# Reading a nanobody interface with an HxlR-type protein

A tryptophan on a helix, its broad indole ring available for packing, was the landmark of this binding site. It belonged to the target, an HTH hxlR-type domain-containing protein from Actinomycetes. All structures and binding effects described here were predicted by computation, and none was measured.

Target sequence: MTRSRAQDPNLCGVTAAIAVIDGKWKSILLWLLESGPRRPGELRRQLPGLTEKVLTQTLREMEADGLVHREVYDVLPLRTEYSLTGFGRELSEALAPLSDWGHRRLEKLAASQPVS

Starting nanobody: QVQLQESGGGLVQPGGSLRLSCAASGFTFSDNYMYWVRQAPEKGLEWVSTISSKVGASYYKDSVKGRFTVSRDNAKNTLYLQMNSLKPEDAAQYYCAKPKGSRGFPELVTEEFIYRGQGTQVTVSS

The predicted pose of the binder on its target:
């Protein structure tokens, strides 16, 4: 699905932040990387349904937005690791209160379901 | 640096009760989701209960809902699990855990992404 970005992200800071975490996987990838550098295979094992192609594309977008750093080690076999930048870590930590709010919303939705 | 110390396990008869405690240090306790997980012999790690940061929501595995109650005392950096109506299938090593990342999730069972303590043994004899 084509990702939609705001045409004028300077309208507010929230709009600008949402633009770099748009999509299904970016927010959870930030979280997984908070504990340290990870190889792509480690990330995929934690996220069923995430294909190698989508993961690669997603991580490259996050790199382009300055959120992650890609390190390639010249060893055999060739090893690539991703880690958070300082900027990426700031964003990931800033998502915590929003995540709490979202969990409360999910609880409200579950509580409003009919009882038969 | 993160330290979690579980206590309160023991031997109890079916239908009995135990209260587990977890003393936490090395992080800002009140800002963290906290978890109880358990492991029976020859089984994988199993999620039991979650309590959100601050005074927040509690979540339970279906098989313990109504019998177990998770709570926290942020002033004492302590997590609790009140276990009532214990069954033989509840016997396990119980661990207190926190996510390695800054956010919590209602259900979190993956060892690679949590810190946990040494655990406390709960035994239910028939």
């Amino acid at each position: 699905m084509t990702r939609s970005r705001a045409q004028d992200p300077n309208l507010c800071g929230v709009t600008a932040a949402i633009a770099v975490i748009d999509g299904k996987w970016k927010s959870i990838l930030l979280w997984l990387l908070e504990s340290g550098p990870r190889r792509p295979g480690e990330l995929r094992r934690q996220l069923p349904g995430l294909t190698e192609k989508v993961l690669t594309q997603t991580l490259r977008e996050m790199e382009a937005d300055g959120l992650v750093h890609r390190e390639v080690y010249d060893v055999l076999p060739l090893r690539t690791e991703y880690s958070l930048t300082g900027f990426g870590r700031e964003l990931s930590e800033a998502l915590a209160p929003l995540s709490d709010w979202g969990h409360r919303r999910l609880e409200k939705l579950a509580a409003s379901q009919p009882v038969s | 640096q993160v330290q979690l110390q579980e206590s309160g396990g023991g031997l109890v008869q079916p239908g009995g009760s135990l209260r587990l405690s977890c003393a936490a240090s090395g992080f800002t306790f009140s800002d963290n989701y906290m978890y109880w997980v358990r492991q029976a012999p020859e089984k994988g790690l199993e999620w039991v209960s979650t309590i959100s940061s601050k005074v927040g929501a509690s979540y339970y595995k279906d098989s313990v809902k109504g019998r177990f109650t998770v709570s926290r005392d942020n002033a004492k950096n302590t997590l609790y699990l009140q276990m009532n109506s214990l069954k033989p299938e509840d016997a396990a090593q119980y661990y207190c855990a926190k996510p390695k990342g800054s956010r919590g999730f209602p259900e979190l069972v993956t060892e690679e992404f949590i810190y946990r303590g040494q655990g406390t043994q709960v035994t239910v004899s028939s």

Numbering runs sequentially along each chain and follows no antibody scheme. At the start, the binder's CDR3 loop gathered around target Trp31, while CDR1 and CDR2 reached target His103 and Glu107. Each round made swaps in the working design, the best one so far.

## Round 1: Gly101Glu

With Gly101Glu applied, predicted binding was reduced. This CDR3 glycine had only grazed target Trp31 and Glu34, and the variant could not be placed reliably. A side chain may have crowded the loop, so glycine stayed.

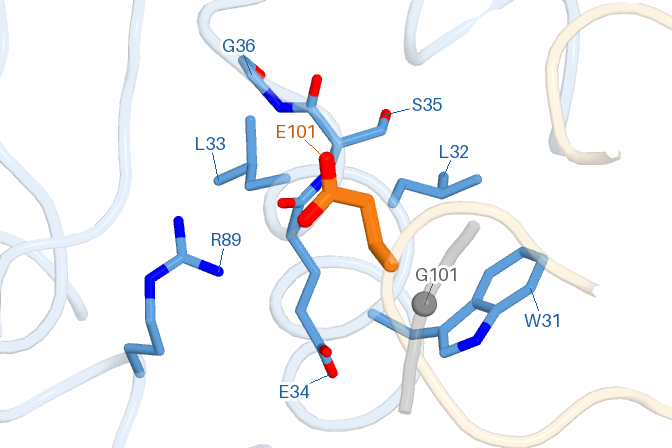
Gly101Glu laid onto the earlier pose near target Trp31 and Glu34, with the old residue gray, the new orange and target residues blue. Only one of the repeated predictions is pictured each time, with dashes for its possible hydrogen bonds; the description keeps to bonds found in a majority of the models.

## Round 2: Gly101Asn

When Gly101Asn was introduced, modelled binding declined. No dependable pose emerged, and the swap was dropped. Asparagine is neutral, which suggested that charge alone did not explain the trouble here.

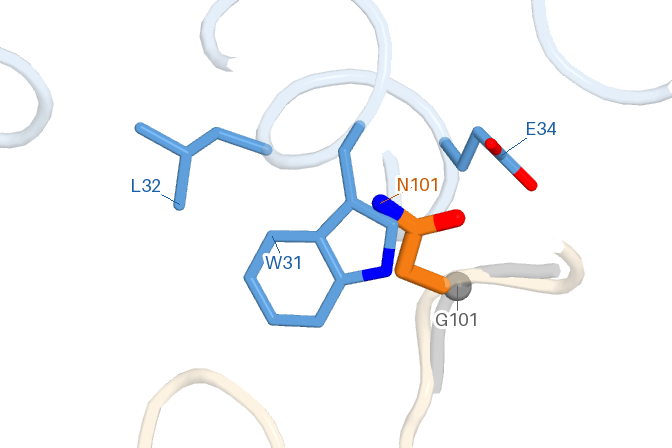
Gly101Asn laid onto the earlier pose beside target Trp31, Leu32 and Glu34.

## Round 3: Ser102Arg

For Ser102Arg, expected binding was weaker than the working design's. CDR3 Ser102 had hydrogen-bonded to target Glu34 through both backbone and side chain, and rested against target Glu93. Arginine gave no trustworthy pose, perhaps being too long despite its complementary charge. Serine remained.

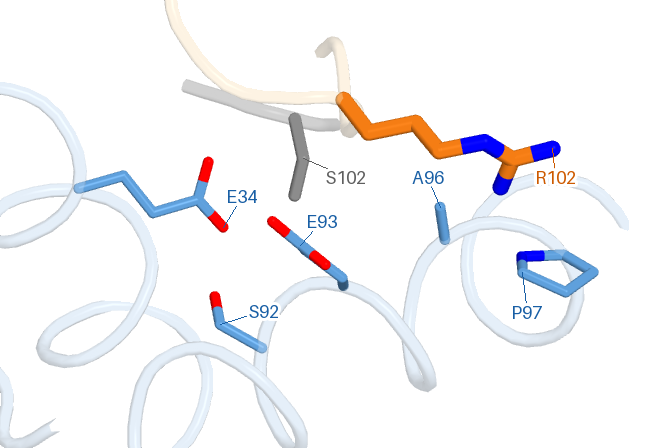
Ser102Arg near target Glu34 and Glu93.

## Round 4: Arg103Val

Once Arg103Val was introduced, the nanobody became a weaker predicted binder. CDR3 Arg103 had hydrogen-bonded to target Ser27 and Trp31 while lying against Trp31, Leu95, Ala96 and Ser99. Valine, probably too short to span that surface, left the pose uncertain and was discarded.

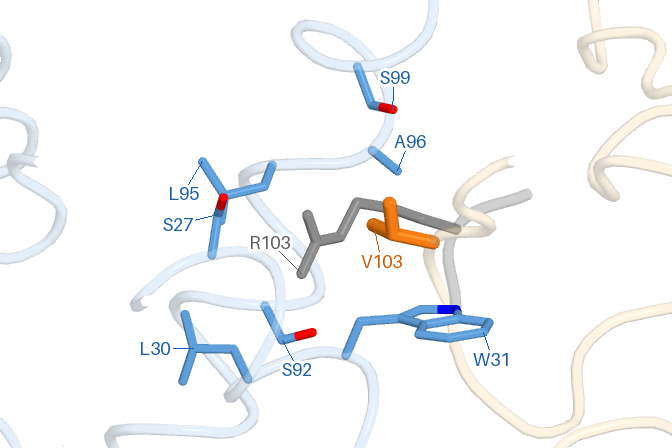
Arg103Val among target Ser27, Trp31, Leu95 and Ala96.

## Round 5: Arg103Trp

In the Arg103Trp variant, computed binding was stronger. Tryptophan kept arginine's packing partners and its backbone hydrogen bond to target Trp31. It now leaned on target Ser27 and bonded to the backbone of target Ser92 instead, while binder Tyr59 lost its hydrogen bond to target Glu107. The rigid ring plausibly filled this space better, and it was carried forward.

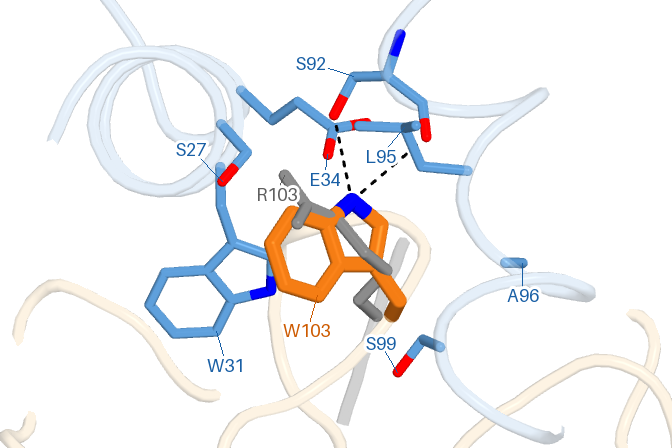
Arg103Trp among target Ser27, Trp31, Ser92 and Leu95.

## Round 6: Ala57Tyr/Gly104Pro

With Ala57Tyr/Gly104Pro applied, predicted binding was greatly enhanced. In CDR2, alanine had touched only target Glu107; tyrosine added packing against target His103 and Arg104 and a hydrogen bond to that histidine. CDR3 Pro104 made little contact but may have stiffened the loop. Both were kept, though neither could be credited alone.

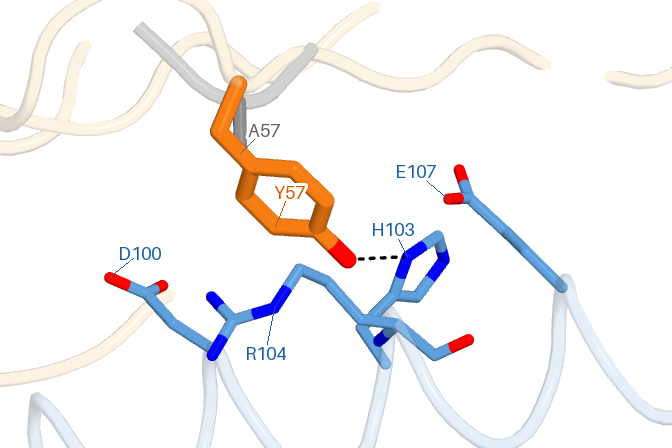
Ala57Tyr near target His103, Arg104 and Glu107, with the old binder laid onto the new pose.

## Round 7: Tyr59Arg/Phe113Pro

When Tyr59Arg/Phe113Pro was introduced, modelled binding fell sharply. CDR2 Tyr59 had rested on target His103, and CDR3 Phe113 on target Trp31, Leu32, Arg38 and Gln46. The variant had no reliable pose and was dropped; losing either ring could have been responsible.

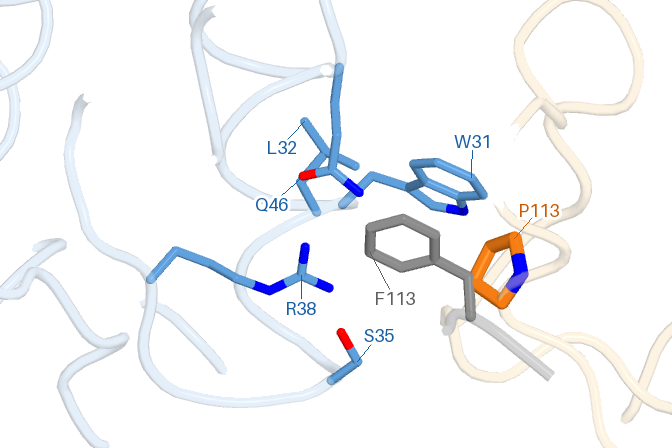
Phe113Pro near target Trp31, Leu32, Arg38 and Gln46.

## Round 8: Gly101Lys

For Gly101Lys, expected binding was far weaker. Unlike glycine, lysine hydrogen-bonded to target Ser35 and the backbone of target Trp31 and Leu32. However, binder Tyr33 and Tyr57 lost their respective bonds to target Ala96 and His103. Making room for a side chain may have shifted the binder, and glycine was retained.

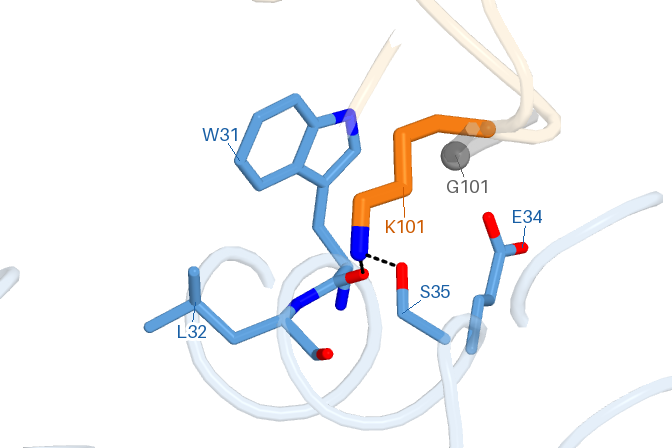
Gly101Lys beside target Trp31, Leu32 and Ser35.

## Round 9: Tyr57Arg

Once Tyr57Arg was introduced, the nanobody was predicted to bind about as tightly as before. Arginine gave up target His103 and Glu107 but still lay against target Arg104, despite their like charges. Binder Tyr59 picked up target Glu107, possibly compensating. Tyr57 stayed.

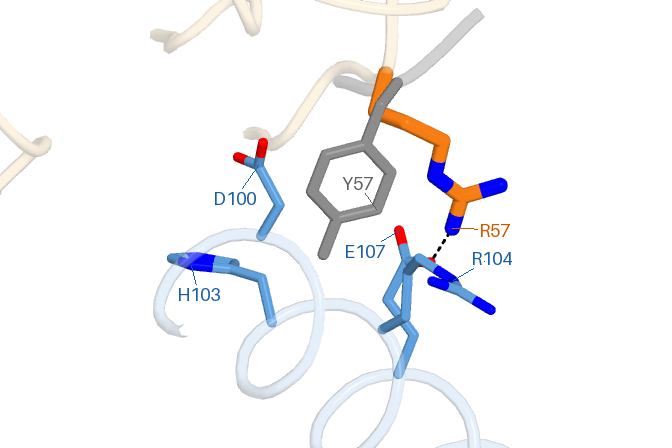
Tyr57Arg near target His103, Arg104 and Glu107.

## Round 10: Phe105Arg/Glu112Asp

In the Phe105Arg/Glu112Asp variant, computed binding was much weaker. Within CDR3, Arg105 kept target Trp31 but lost target Ile28. The shorter Asp112 lost glutamate's salt bridge to target Arg38 and hydrogen bond to target Gln46. Either swap could have mattered, and neither was kept.

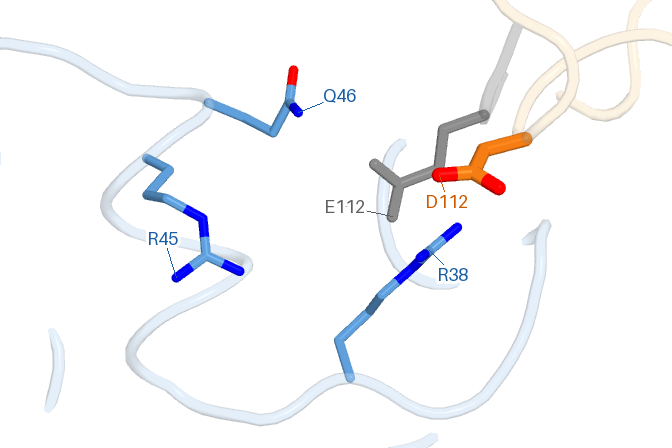
Glu112Asp near target Arg38, Arg45 and Gln46.

## Round 11: Tyr57Thr/Gly101Tyr

With Tyr57Thr/Gly101Tyr applied, predicted binding was greatly reduced. Threonine surrendered tyrosine's contacts and merely brushed target Arg104. Binder Tyr101 pressed against target Trp31, Glu34 and Ser35, but binder Tyr33 lost its hold on target Ala96 and Asp100. This echoed the lysine variant, although the swaps were not separated. Both were discarded.

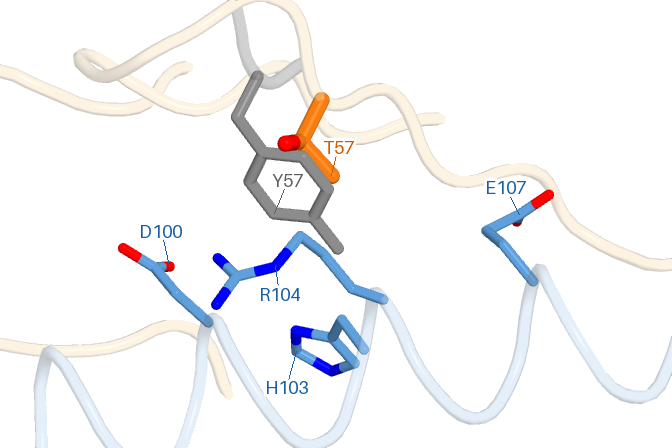
Tyr57Thr near target His103, Arg104 and Glu107.

## Round 12: Phe105Ile/Phe113Asn

When Phe105Ile/Phe113Asn was introduced, modelled binding improved. Both smaller residues still touched target Trp31, while giving up target Ile28, Leu32 and Arg38. Asn113 formed a hydrogen bond to target Gln46, against which binder Glu112 now packed. A better polar match may have outweighed the lost packing, and the swaps went forward as a pair.

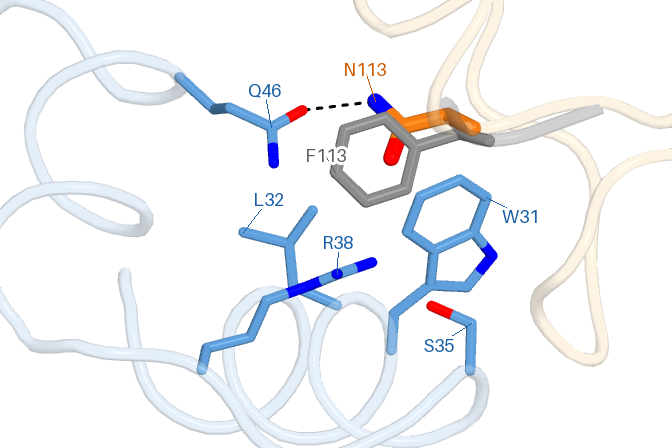
Phe113Asn near target Trp31 and Gln46.

## Round 13: Trp103Phe/Ile105Phe

For Trp103Phe/Ile105Phe, expected binding was far weaker. Phe103 no longer reached target Ser27 or Ser92, although Phe105 regained target Ile28. The smaller ring at binder position 103 was a plausible but unproven cause, and both swaps were dropped.

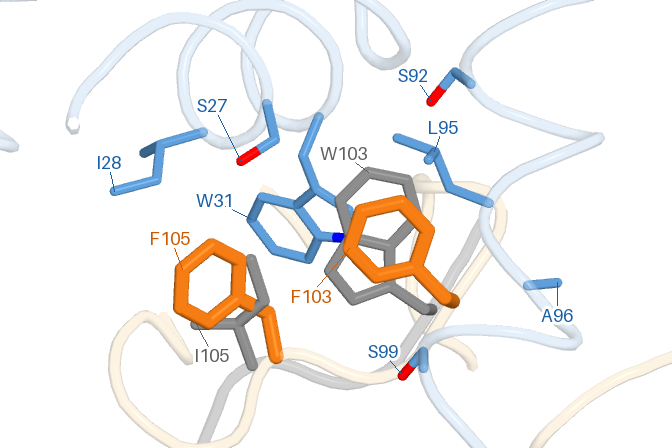
Trp103Phe/Ile105Phe among target Ser27, Ile28, Trp31 and Ser92.

## Round 14: Lys100Tyr/Trp103Val

Once Lys100Tyr/Trp103Val was introduced, the nanobody became a much weaker predicted binder. CDR3 Lys100 had touched target Ser35, and Trp103 had bridged the helices bearing target Trp31 and Leu95. No convincing pose remained, as with valine earlier, though tyrosine may have contributed. Neither was kept.

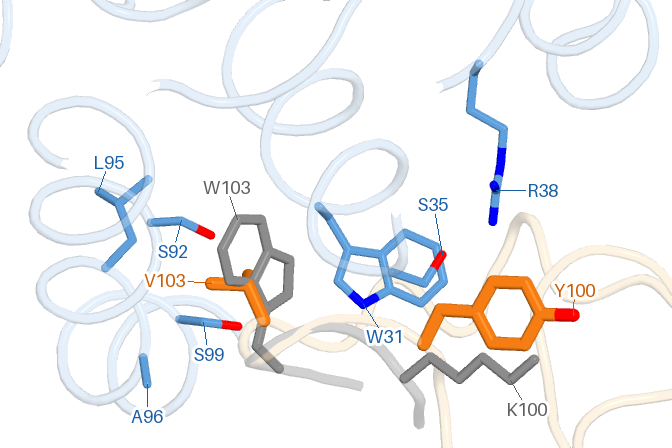
Lys100Tyr/Trp103Val near target Trp31, Ser35 and Leu95.

## Round 15: Asn113Val

In the Asn113Val variant, computed binding was weaker. Valine preserved the contact with target Trp31, but its side chain could not hydrogen-bond to target Gln46. New bonds from binder Thr110 and Glu112 apparently did not compensate, and asparagine stayed.

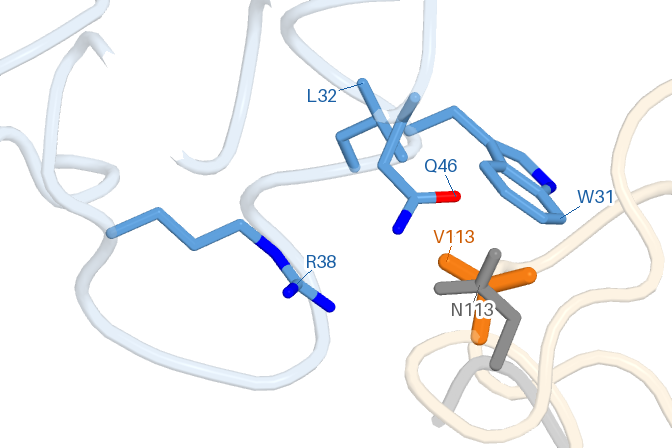
Asn113Val near target Trp31 and Gln46.

## Round 16: Pro104Leu

With Pro104Leu applied, predicted binding dropped steeply. Proline had only skimmed target Ser99 and His103, yet the leucine variant could not be placed with confidence. Direct contacts did not explain this; loop shape or crowding might. Proline remained.

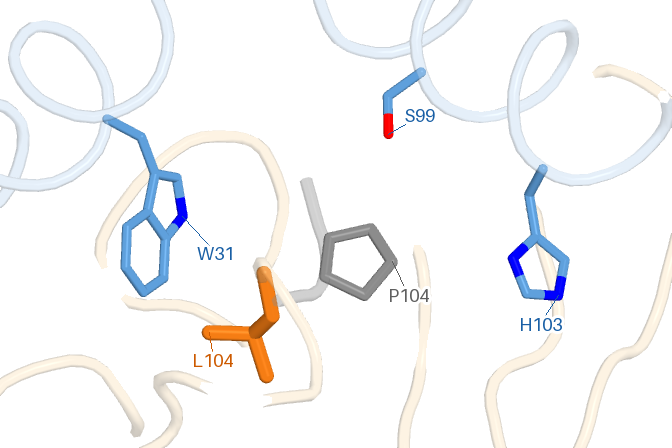
Pro104Leu near target Trp31, Ser99 and His103.

## Round 17: Trp103Ile

When Trp103Ile was introduced, modelled binding declined severely. The indole had stretched from target Ser27 and Trp31 across to Ser92 and Ala96, whereas isoleucine yielded no credible pose. Hydrophobicity without reach seemed insufficient, and tryptophan stayed.

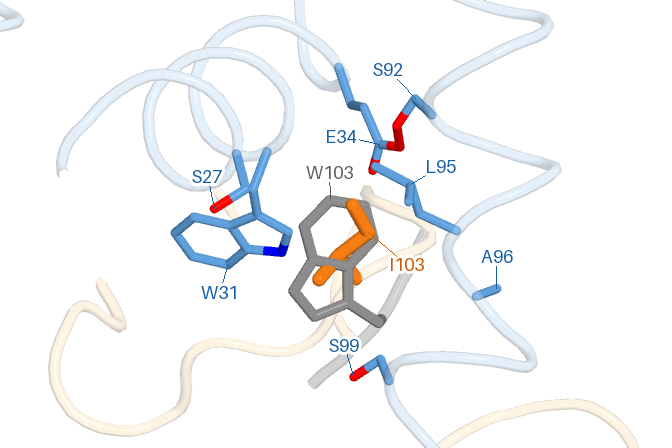
Trp103Ile among target Ser27, Trp31, Ser92 and Ala96.

## What the predictions favored

The best design came from round 12. It carried Ala57Tyr/Arg103Trp/Gly104Pro/Phe105Ile/Phe113Asn, had a confidently modelled interface and was predicted to bind far better than the start.

Final sequence: QVQLQESGGGLVQPGGSLRLSCAASGFTFSDNYMYWVRQAPEKGLEWVSTISSKVGYSYYKDSVKGRFTVSRDNAKNTLYLQMNSLKPEDAAQYYCAKPKGSWPIPELVTEENIYRGQGTQVTVSS

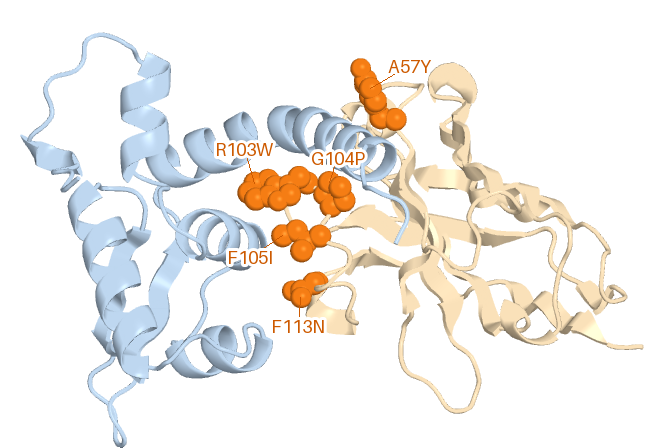
The final complex, with the target pale blue, the binder pale orange and side chains changed from the start as orange spheres.

The predictions favored a CDR3 built around target Trp31. Binder position 103 did best with tryptophan, broad and flat enough to span two helices, while binder Ile105 and Leu108 supplied aliphatic packing against the target's indole.

Around that core, they favored well-matched polar groups: binder Ser102 for target Glu34, binder Glu112 for target Gln46 and a salt bridge (finally with target Arg45), and binder Asn113 for target Gln46. Outside CDR3, binder Tyr33, Tyr57 and Tyr59 lined the target helix from Ala96 to Arg104, with arginine also tolerated at 57.

They disfavored valine or isoleucine at binder position 103, arginine at 102, valine in place of Asn113, and every side chain tried at 101. Binder Gly101 and Pro104 hardly met the target, yet the predictions favored keeping both, probably because they let the loop fit the site.